Sequence changes in a minibinder against a Synechococcus DUF3450 domain-containing protein

Target sequence: MTAYPSAAPANDWLRPAVVLGALALLLAAFHGVRQEIKDVRQEIQGVRQEIQGVRLEFKADLQAVETRLRADNRALEDKLDRVLETLR

Starting binder: SGEGLELAAKVAKYLKLVAKFIKLSAYLFASNSKLNKELNYFLAKGKAAGGKKPFSDKDLKKIADIAKQIKIFIALTKEAVVIREEALAVL

Here is the predicted structure of the unmutated complex.
């Protein structure tokens, strides 16, 4: 058998085979796209839930940092007042 | 899709605001530590003098500069609060 077939006389089977092949490829591509979209949507929802958990942890940490900053500023003001009191 | 892109944009905005807050907070904590050390020095010097002219003109200028820096830090703390509130509103 030569390695290169040139002209096959089975053209009667070629058109249905190409159409079935094209339909199978289109169905596989459609199925793959559909699965990919569903997987991405589920992944986004999972990421959204994880972000909300991180946001809640950050909210508490950021509030604690703010509280410490405000307390530190009040302590600086009080200490400055005590320094200024030594001028009297 | 559009939903994923919108979420990514919100996360990016959130992270930028949180990074600003952390950077500003780190600056404020470091500067507070320095100002505390300087104030402790002047407080001890003033107490040791028993209230009689404890400070040179240079000392008084430095104390005035410290007072100005404290006013700036109070304003920057208010800005940090605004940044935190903006970050919480994004998500």
């Amino acid at each position: 058998m030569t390695a290169y077939p040139s002209a096959a006389p089975a053209n009667d089977w070629l058109r249905p085979a190409v159409v079935l092949g094209a339909l199978a490829l289109l169905l596989a591509a459609f199925h793959g796209v559909r699965q990919e979209i569903k997987d991405v949507r589920q992944e986004i929802q999972g990421v959204r839930q994880e972000i909300q958990g991180v946001r809640l942890e950050f909210k508490a940490d950021l509030q604690a940092v703010e509280t410490r900053l405000r307390a530190d500023n009040r302590a600086l003001e009080d200490k400055l007042d005590r320094v200024l009191e030594t001028l009297r | 899709s559009g939903e994923g892109l919108e979420l990514a944009a919100k996360v990016a905005k959130y992270l930028k605001l949180v990074a600003k807050f952390i950077k500003l907070s780190a600056y404020l904590f470091a500067s507070n530590s320095k100002l505390n050390k300087e104030l402790n020095y002047f407080l001890a010097k003033g107490k040791a003098a028993g209230g009689k002219k404890p400070f040179s003109d240079k000392d008084l200028k430095k104390i005035a500069d410290i007072a100005k820096q404290i006013k700036i830090f109070i304003a920057l703390t208010k800005e940090a609060v605004v940044i935190r509130e903006e970050a919480l509103a994004v998500l």

The structures and binding effects described here, however plausible, were computed and never measured.

1. F29Y/F55I was predicted to leave recognition of the target unaltered. In binder helix 1, Tyr29 kept the phenylalanine's contacts with target Arg68 and Leu69 but lost Val65. In the binder's loop, the smaller Ile55 still reached target Leu87 but no longer Val83. These losses seemed tolerable, and the starting design remained the current lead.

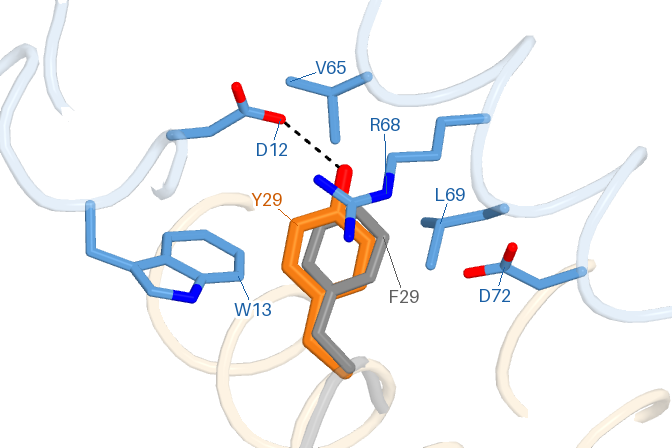
F29Y near target Val65, Arg68 and Leu69, with the old side chain gray, the new one orange and target residues blue. Only one of the repeated predictions is pictured each time, with dashes for its possible hydrogen bonds; only those that persist from model to model count as bonds in the text.

2. With L28F/V81D, modelled binding was essentially untouched, and neither mutation was kept. Binder Leu28 had rested against target Leu69, and binder Val81, in helix 2, against target Glu66. An aspartate might repel that glutamate, but the variant could not be placed reliably enough to tell.

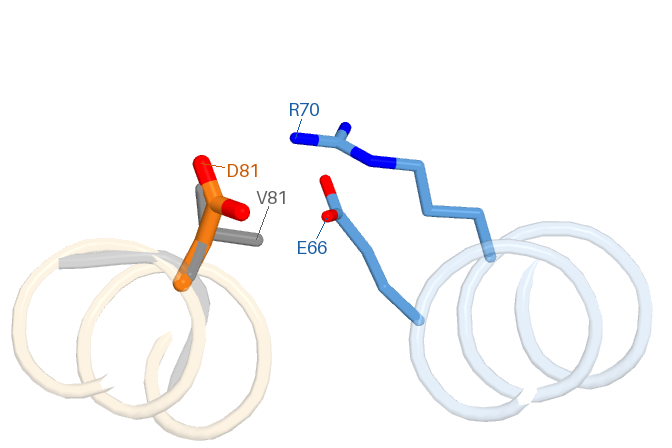
V81D near target Glu66 and Arg70.

3. For the G4K/G51P variant, the predicted strength of binding persisted, and the lead stayed. Binder Gly4 and Gly51 had only grazed target Ile44 and Arg88, respectively, so there was perhaps little to lose. The new contacts were uncertain.

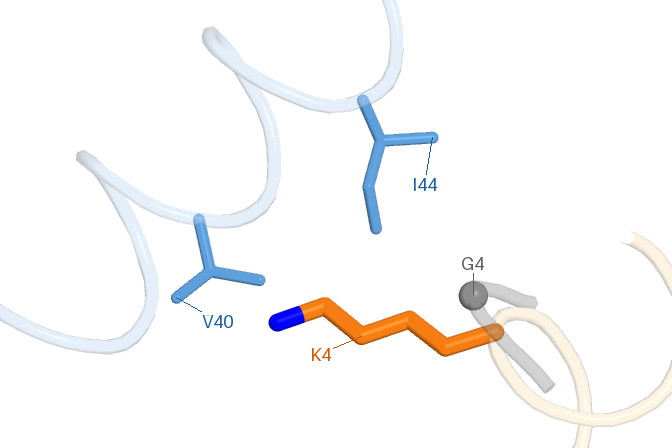
G4K near target Val40 and Ile44.

4. With L7M/F29L, the binder was expected to grip about as well as the current lead. Binder Leu7 had touched target Ile51, while Phe29 had covered target Val65, Arg68 and Leu69. Both replacements remained hydrophobic, which may have sufficed, although their placement was unresolved. Neither was retained.

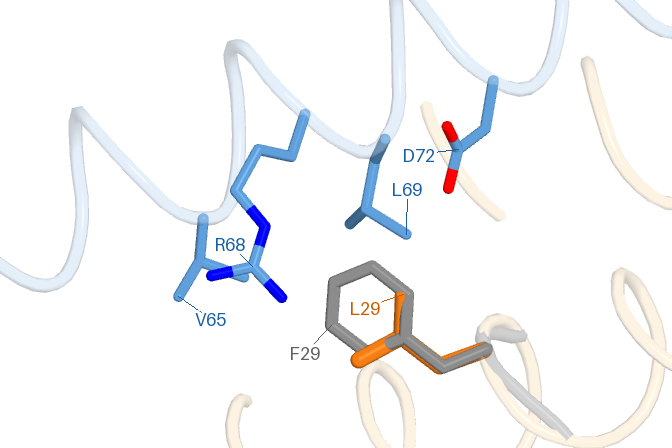
F29L near target Val65, Arg68 and Leu69.

5. Predicted recognition continued unaltered after L24K/R84F, which was set aside. Binder Leu24 had lacked a consistent partner, but Arg84 had lain against target Leu62 and Gln63 and formed a salt bridge with Glu66. No dependable complex emerged to explain why removing that charge carried no apparent cost.

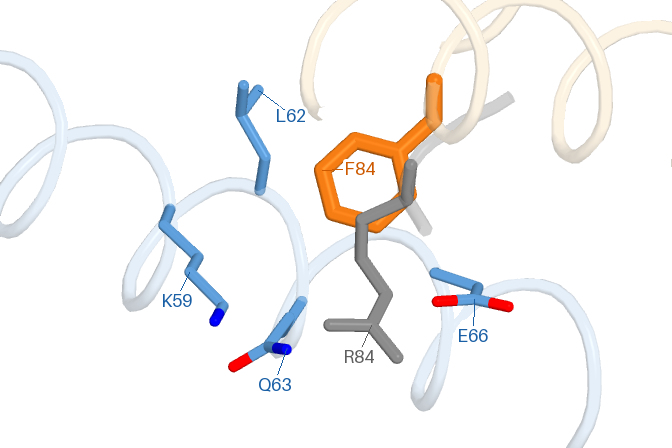
R84F near target Leu62, Gln63 and Glu66.

6. L43E left computed binding much as it was, so the lead did not change. Binder Leu43 had leaned on target Arg82 and Val83. Glutamate could in principle exchange hydrophobic contact for attraction to the arginine, but this model was too uncertain to show it.

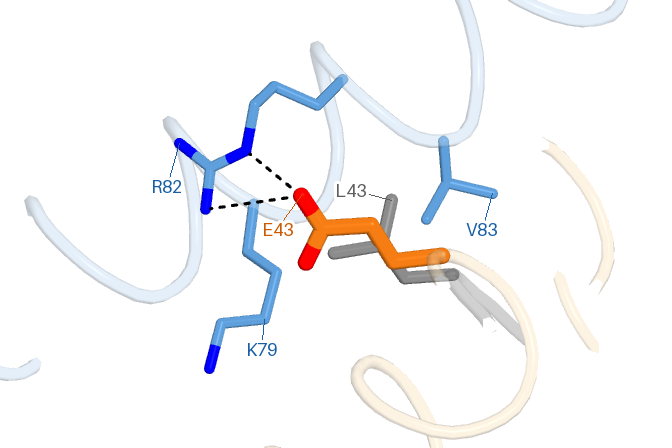
L43E near target Lys79, Arg82 and Val83.

7. For N40E/L91E, the predicted strength of binding grew, and this design became the current lead. At binder position 40, a hydrogen bond to target Lys79 became a salt bridge. At the binder's C-terminus, Leu91 had contacted target Ile51 and Arg55, whereas Glu91 only brushed Arg55, and binder Val90 gained a backbone hydrogen bond to that arginine. Either site could have supplied the benefit.

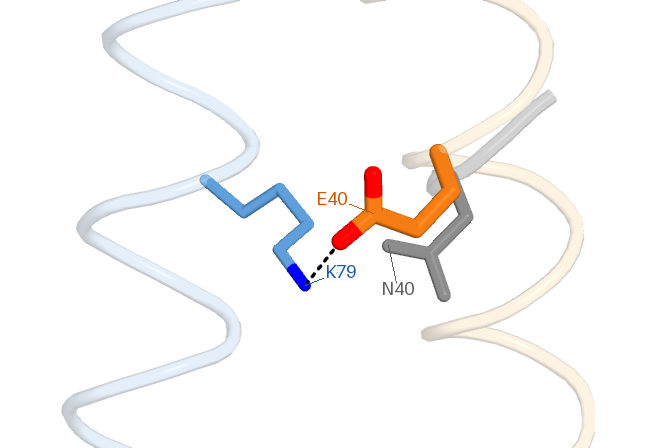
N40E beside target Lys79.

8. With E3K/N32S, the modelled grip was about the same, and the lead was retained. Binder Lys3 lost the glutamate's salt bridge to target Arg41. Binder Ser32 still touched and hydrogen-bonded to target Asp72 but, unlike asparagine, missed Leu76. Neither lost contact appeared essential.

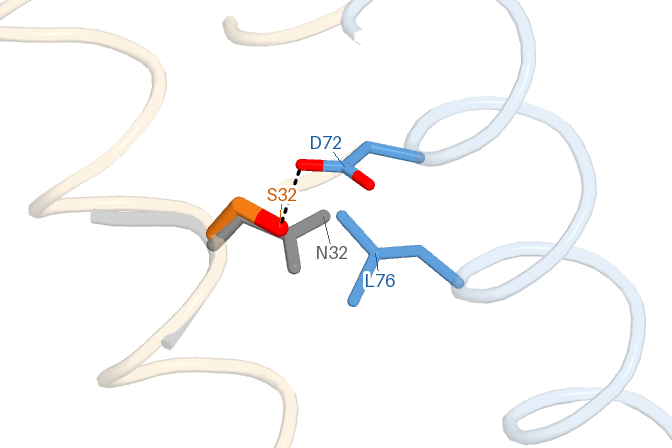
N32S near target Asp72 and Leu76.

9. Recognition was predicted to deteriorate sharply with T77N/R84F, which was dropped. Binder Thr77 had hydrogen-bonded to target Asn73, and Arg84 had touched target Leu62 and paired with Glu66. The new arrangement could not be established. Since R84F had been tolerated in design 5, the damage may have come from T77N, the combination or the altered background.

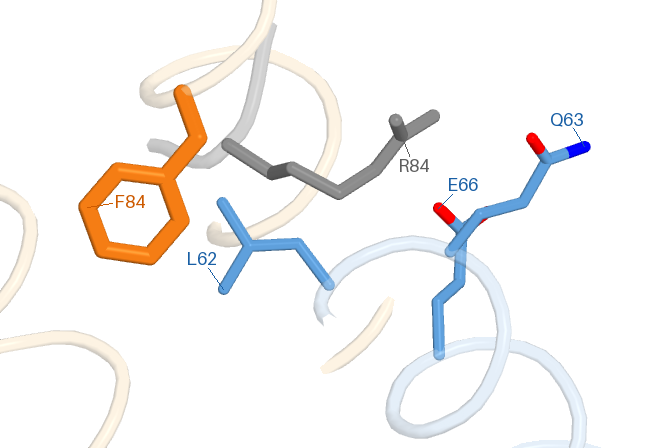
R84F near target Leu62, Gln63 and Glu66.

10. E40Q left expected binding essentially untouched and was not kept. Binder Gln40 hydrogen-bonded to target Lys79 in place of the salt bridge, and the distant pairing of binder Glu3 with target Arg41 also disappeared. A charge at position 40 thus seemed dispensable, hinting that L91E had mattered more in design 7.

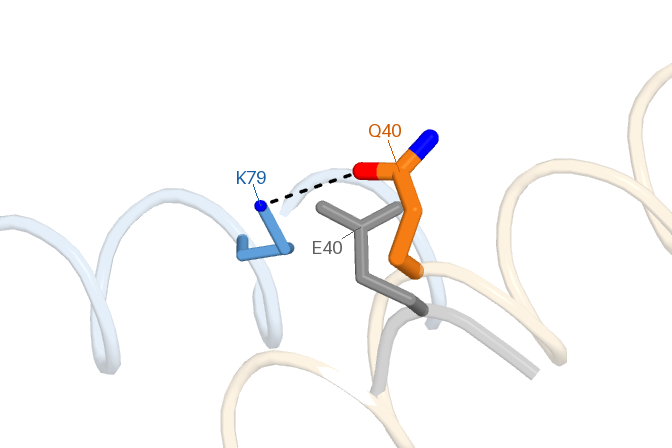
E40Q beside target Lys79.

11. For L28S/L60F, the computed strength of binding shrank, and the current lead stood. Binder Leu28 and Leu60 had met target Leu69 and Leu87, respectively. Serine may have offered too little hydrophobic surface, or phenylalanine too much bulk, but the paired mutations and an unreliable structure left the cause open.

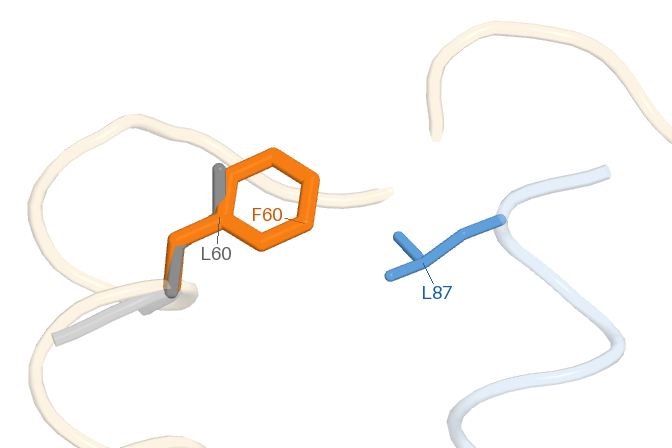
L60F beside target Leu87.

12. F21H greatly improved predicted binding and gave a new lead. Phe21, in binder helix 1, had nestled against target Leu62 and Val65. Histidine preserved both contacts and added a hydrogen bond to target Glu66. Its ring probably suited this boundary between hydrophobic and acidic surface, since it offers both a flat face and a hydrogen-bond donor.

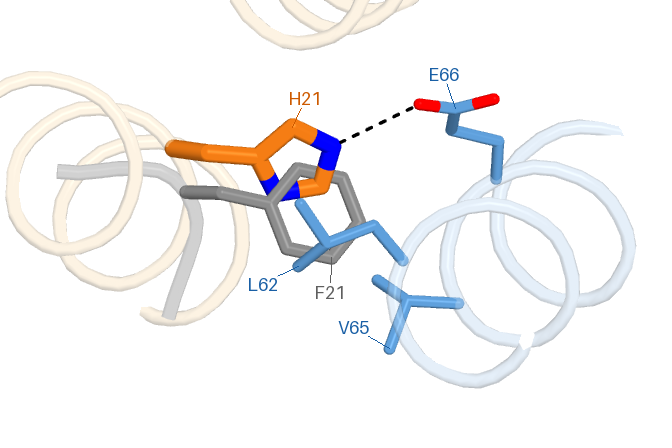
F21H near target Leu62, Val65 and Glu66.

13. With T77Y, the binder was predicted to grip worse, and threonine was retained. Thr77, in binder helix 2, had touched target Leu69 and hydrogen-bonded to Asn73. Tyrosine spread across target Glu66, Leu69 and Arg70 but lost that bond. Broader contact apparently did not make up for the fit of a small polar side chain.

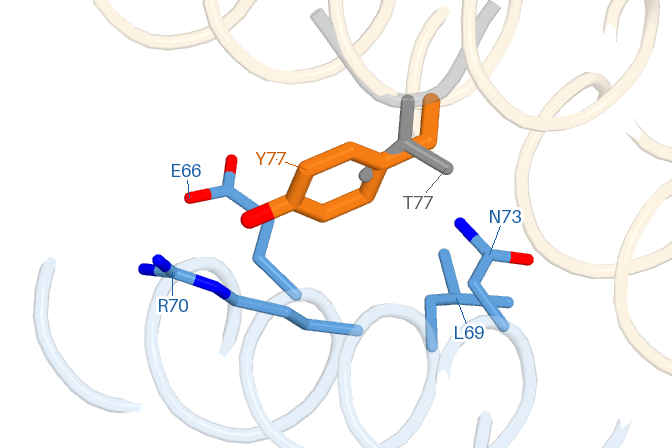
T77Y near target Glu66, Leu69, Arg70 and Asn73.

14. Modelled recognition improved with E40N/I74K, which became the current lead. Binder position 40 returned to asparagine and its hydrogen bond with target Lys79. In binder helix 2, Ile74 had sat against the polar target residues Asn73 and Glu77, whereas Lys74 formed a salt bridge with Glu77. That pairing was the likelier cause, given the neutral result of E40Q, but it was not tested alone.

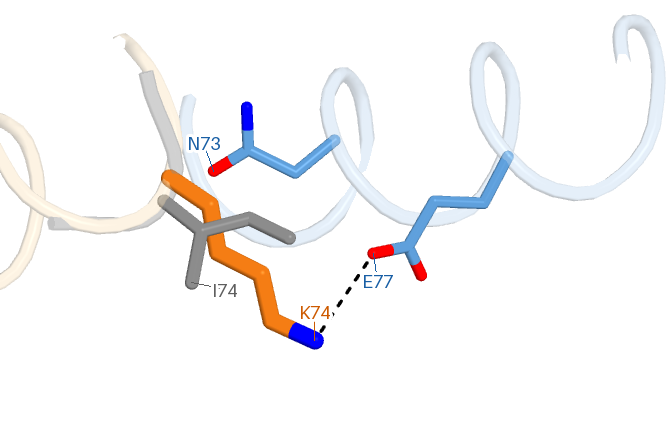
I74K near target Asn73 and Glu77.

15. L88E improved computed binding and was carried forward. Near the end of binder helix 2, Glu88 kept the leucine's backbone hydrogen bond to target Arg55 and its contact with Lys59, while binder Val18 gained contact with target Leu62. The unchanged local contacts did not explain the gain, though an acid plausibly complemented these two basic neighbours.

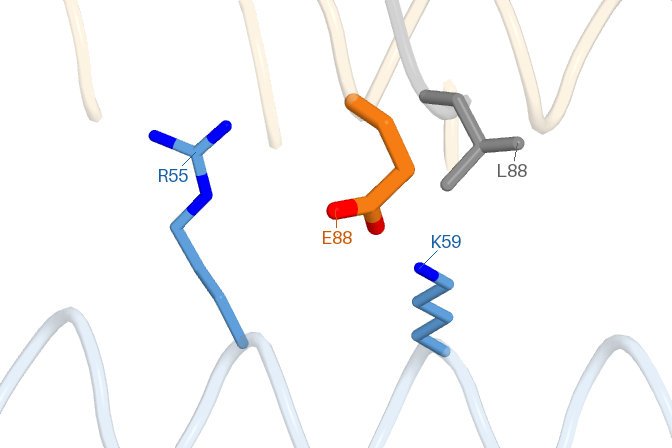
L88E near target Arg55 and Lys59.

16. For L35I/L43E, predicted binding strength held steady, as did the lead. Binder Ile35 touched target Leu76 just as leucine had. Binder Glu43 traded packing against target Arg82 and Val83 for a salt bridge with Arg82, and binder Lys47 no longer sat close to that like charge. Electrostatic gains may have offset lost packing, consistent with design 6.

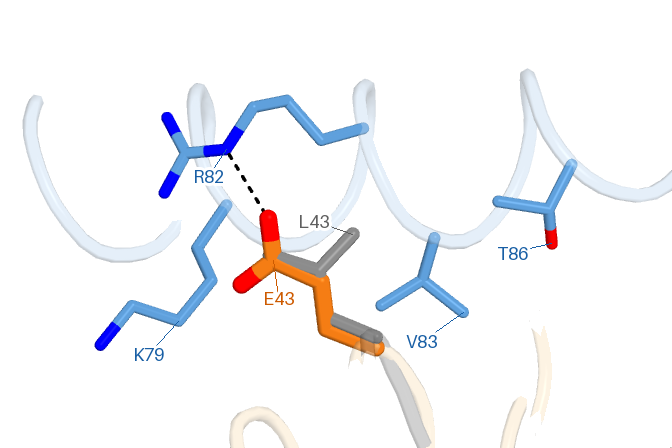
L43E near target Lys79, Arg82, Val83 and Thr86.

17. With N36S/E91D, the expected grip was about the same, and neither mutation was adopted. Binder Ser36 preserved the hydrogen bond to target Lys79, and Asp91, like glutamate, only skimmed target Arg55. Shorter side chains of similar chemistry seemed to serve equally well.

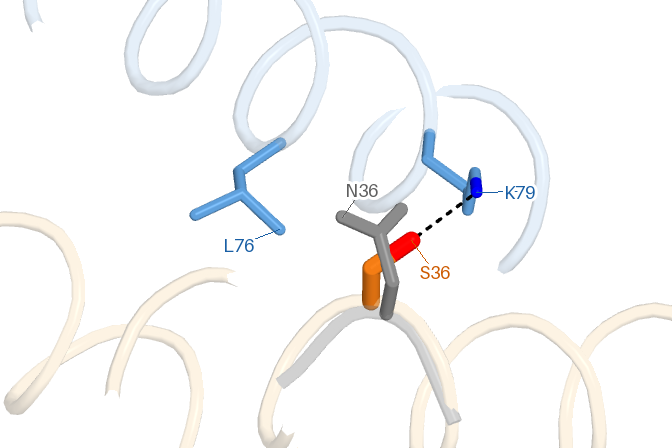
N36S near target Leu76 and Lys79.

18. Recognition was predicted to deteriorate with L39H, so the lead was unchanged. Leu39, in binder helix 1, had fitted against target Leu76, Lys79 and Leu80. Histidine lost Leu76 and gained no hydrogen bond, suggesting that a polar ring was poorly matched to this largely hydrophobic patch.

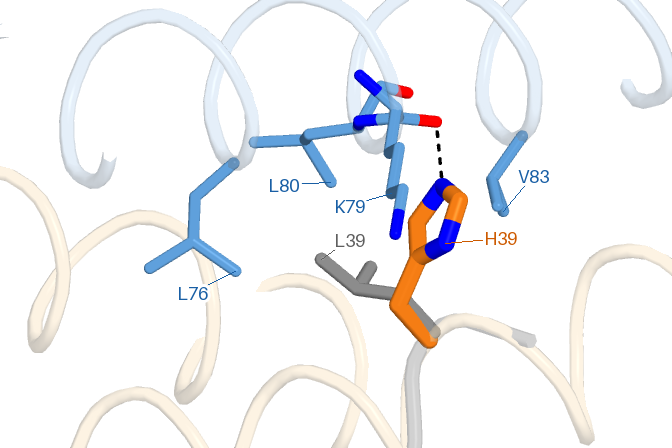
L39H near target Leu76, Lys79, Leu80 and Val83.

The best design overall was design 15, which carried F21H/I74K/L88E/L91E relative to the start. It was predicted to bind far better than the starting binder, with a confidently modelled interface.

Final sequence: SGEGLELAAKVAKYLKLVAKHIKLSAYLFASNSKLNKELNYFLAKGKAAGGKKPFSDKDLKKIADIAKQIKIFKALTKEAVVIREEAEAVE

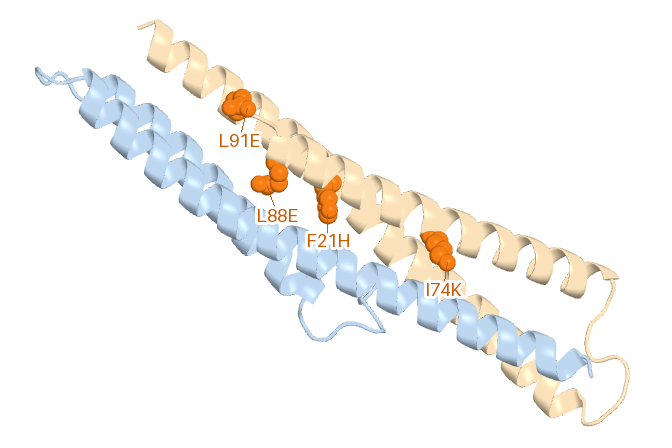
The final complex, with the target pale blue, the binder pale orange and side chains that differ from the start as orange spheres.

The predictions favored a hydrophobic stripe running along the target's long helix. Binder Leu7 and Val11 met target Ile51, Leu28 and Phe29 met target Leu69, Leu39 and Ile70 met target Leu76 and Leu80, and Phe55 and Leu60 met target Leu87. Some of these positions were never varied, and the clearest evidence was for leucine at 39.

Beside that stripe, they favored side chains matched to the target's charges. Foremost was histidine at binder position 21, reaching target Glu66, along with glutamate at 88 near target Arg55 and Lys59. Lysine at 74, facing target Glu77, and an acid at 91 were supported only by paired mutations. Neutral hydrogen-bonding residues at binder positions 36 and 40 sufficed for target Lys79. On the binder, the predictions argued for keeping the small Thr77 and for avoiding tyrosine there, histidine at 39, and the combinations L28S/L60F and especially T77N/R84F.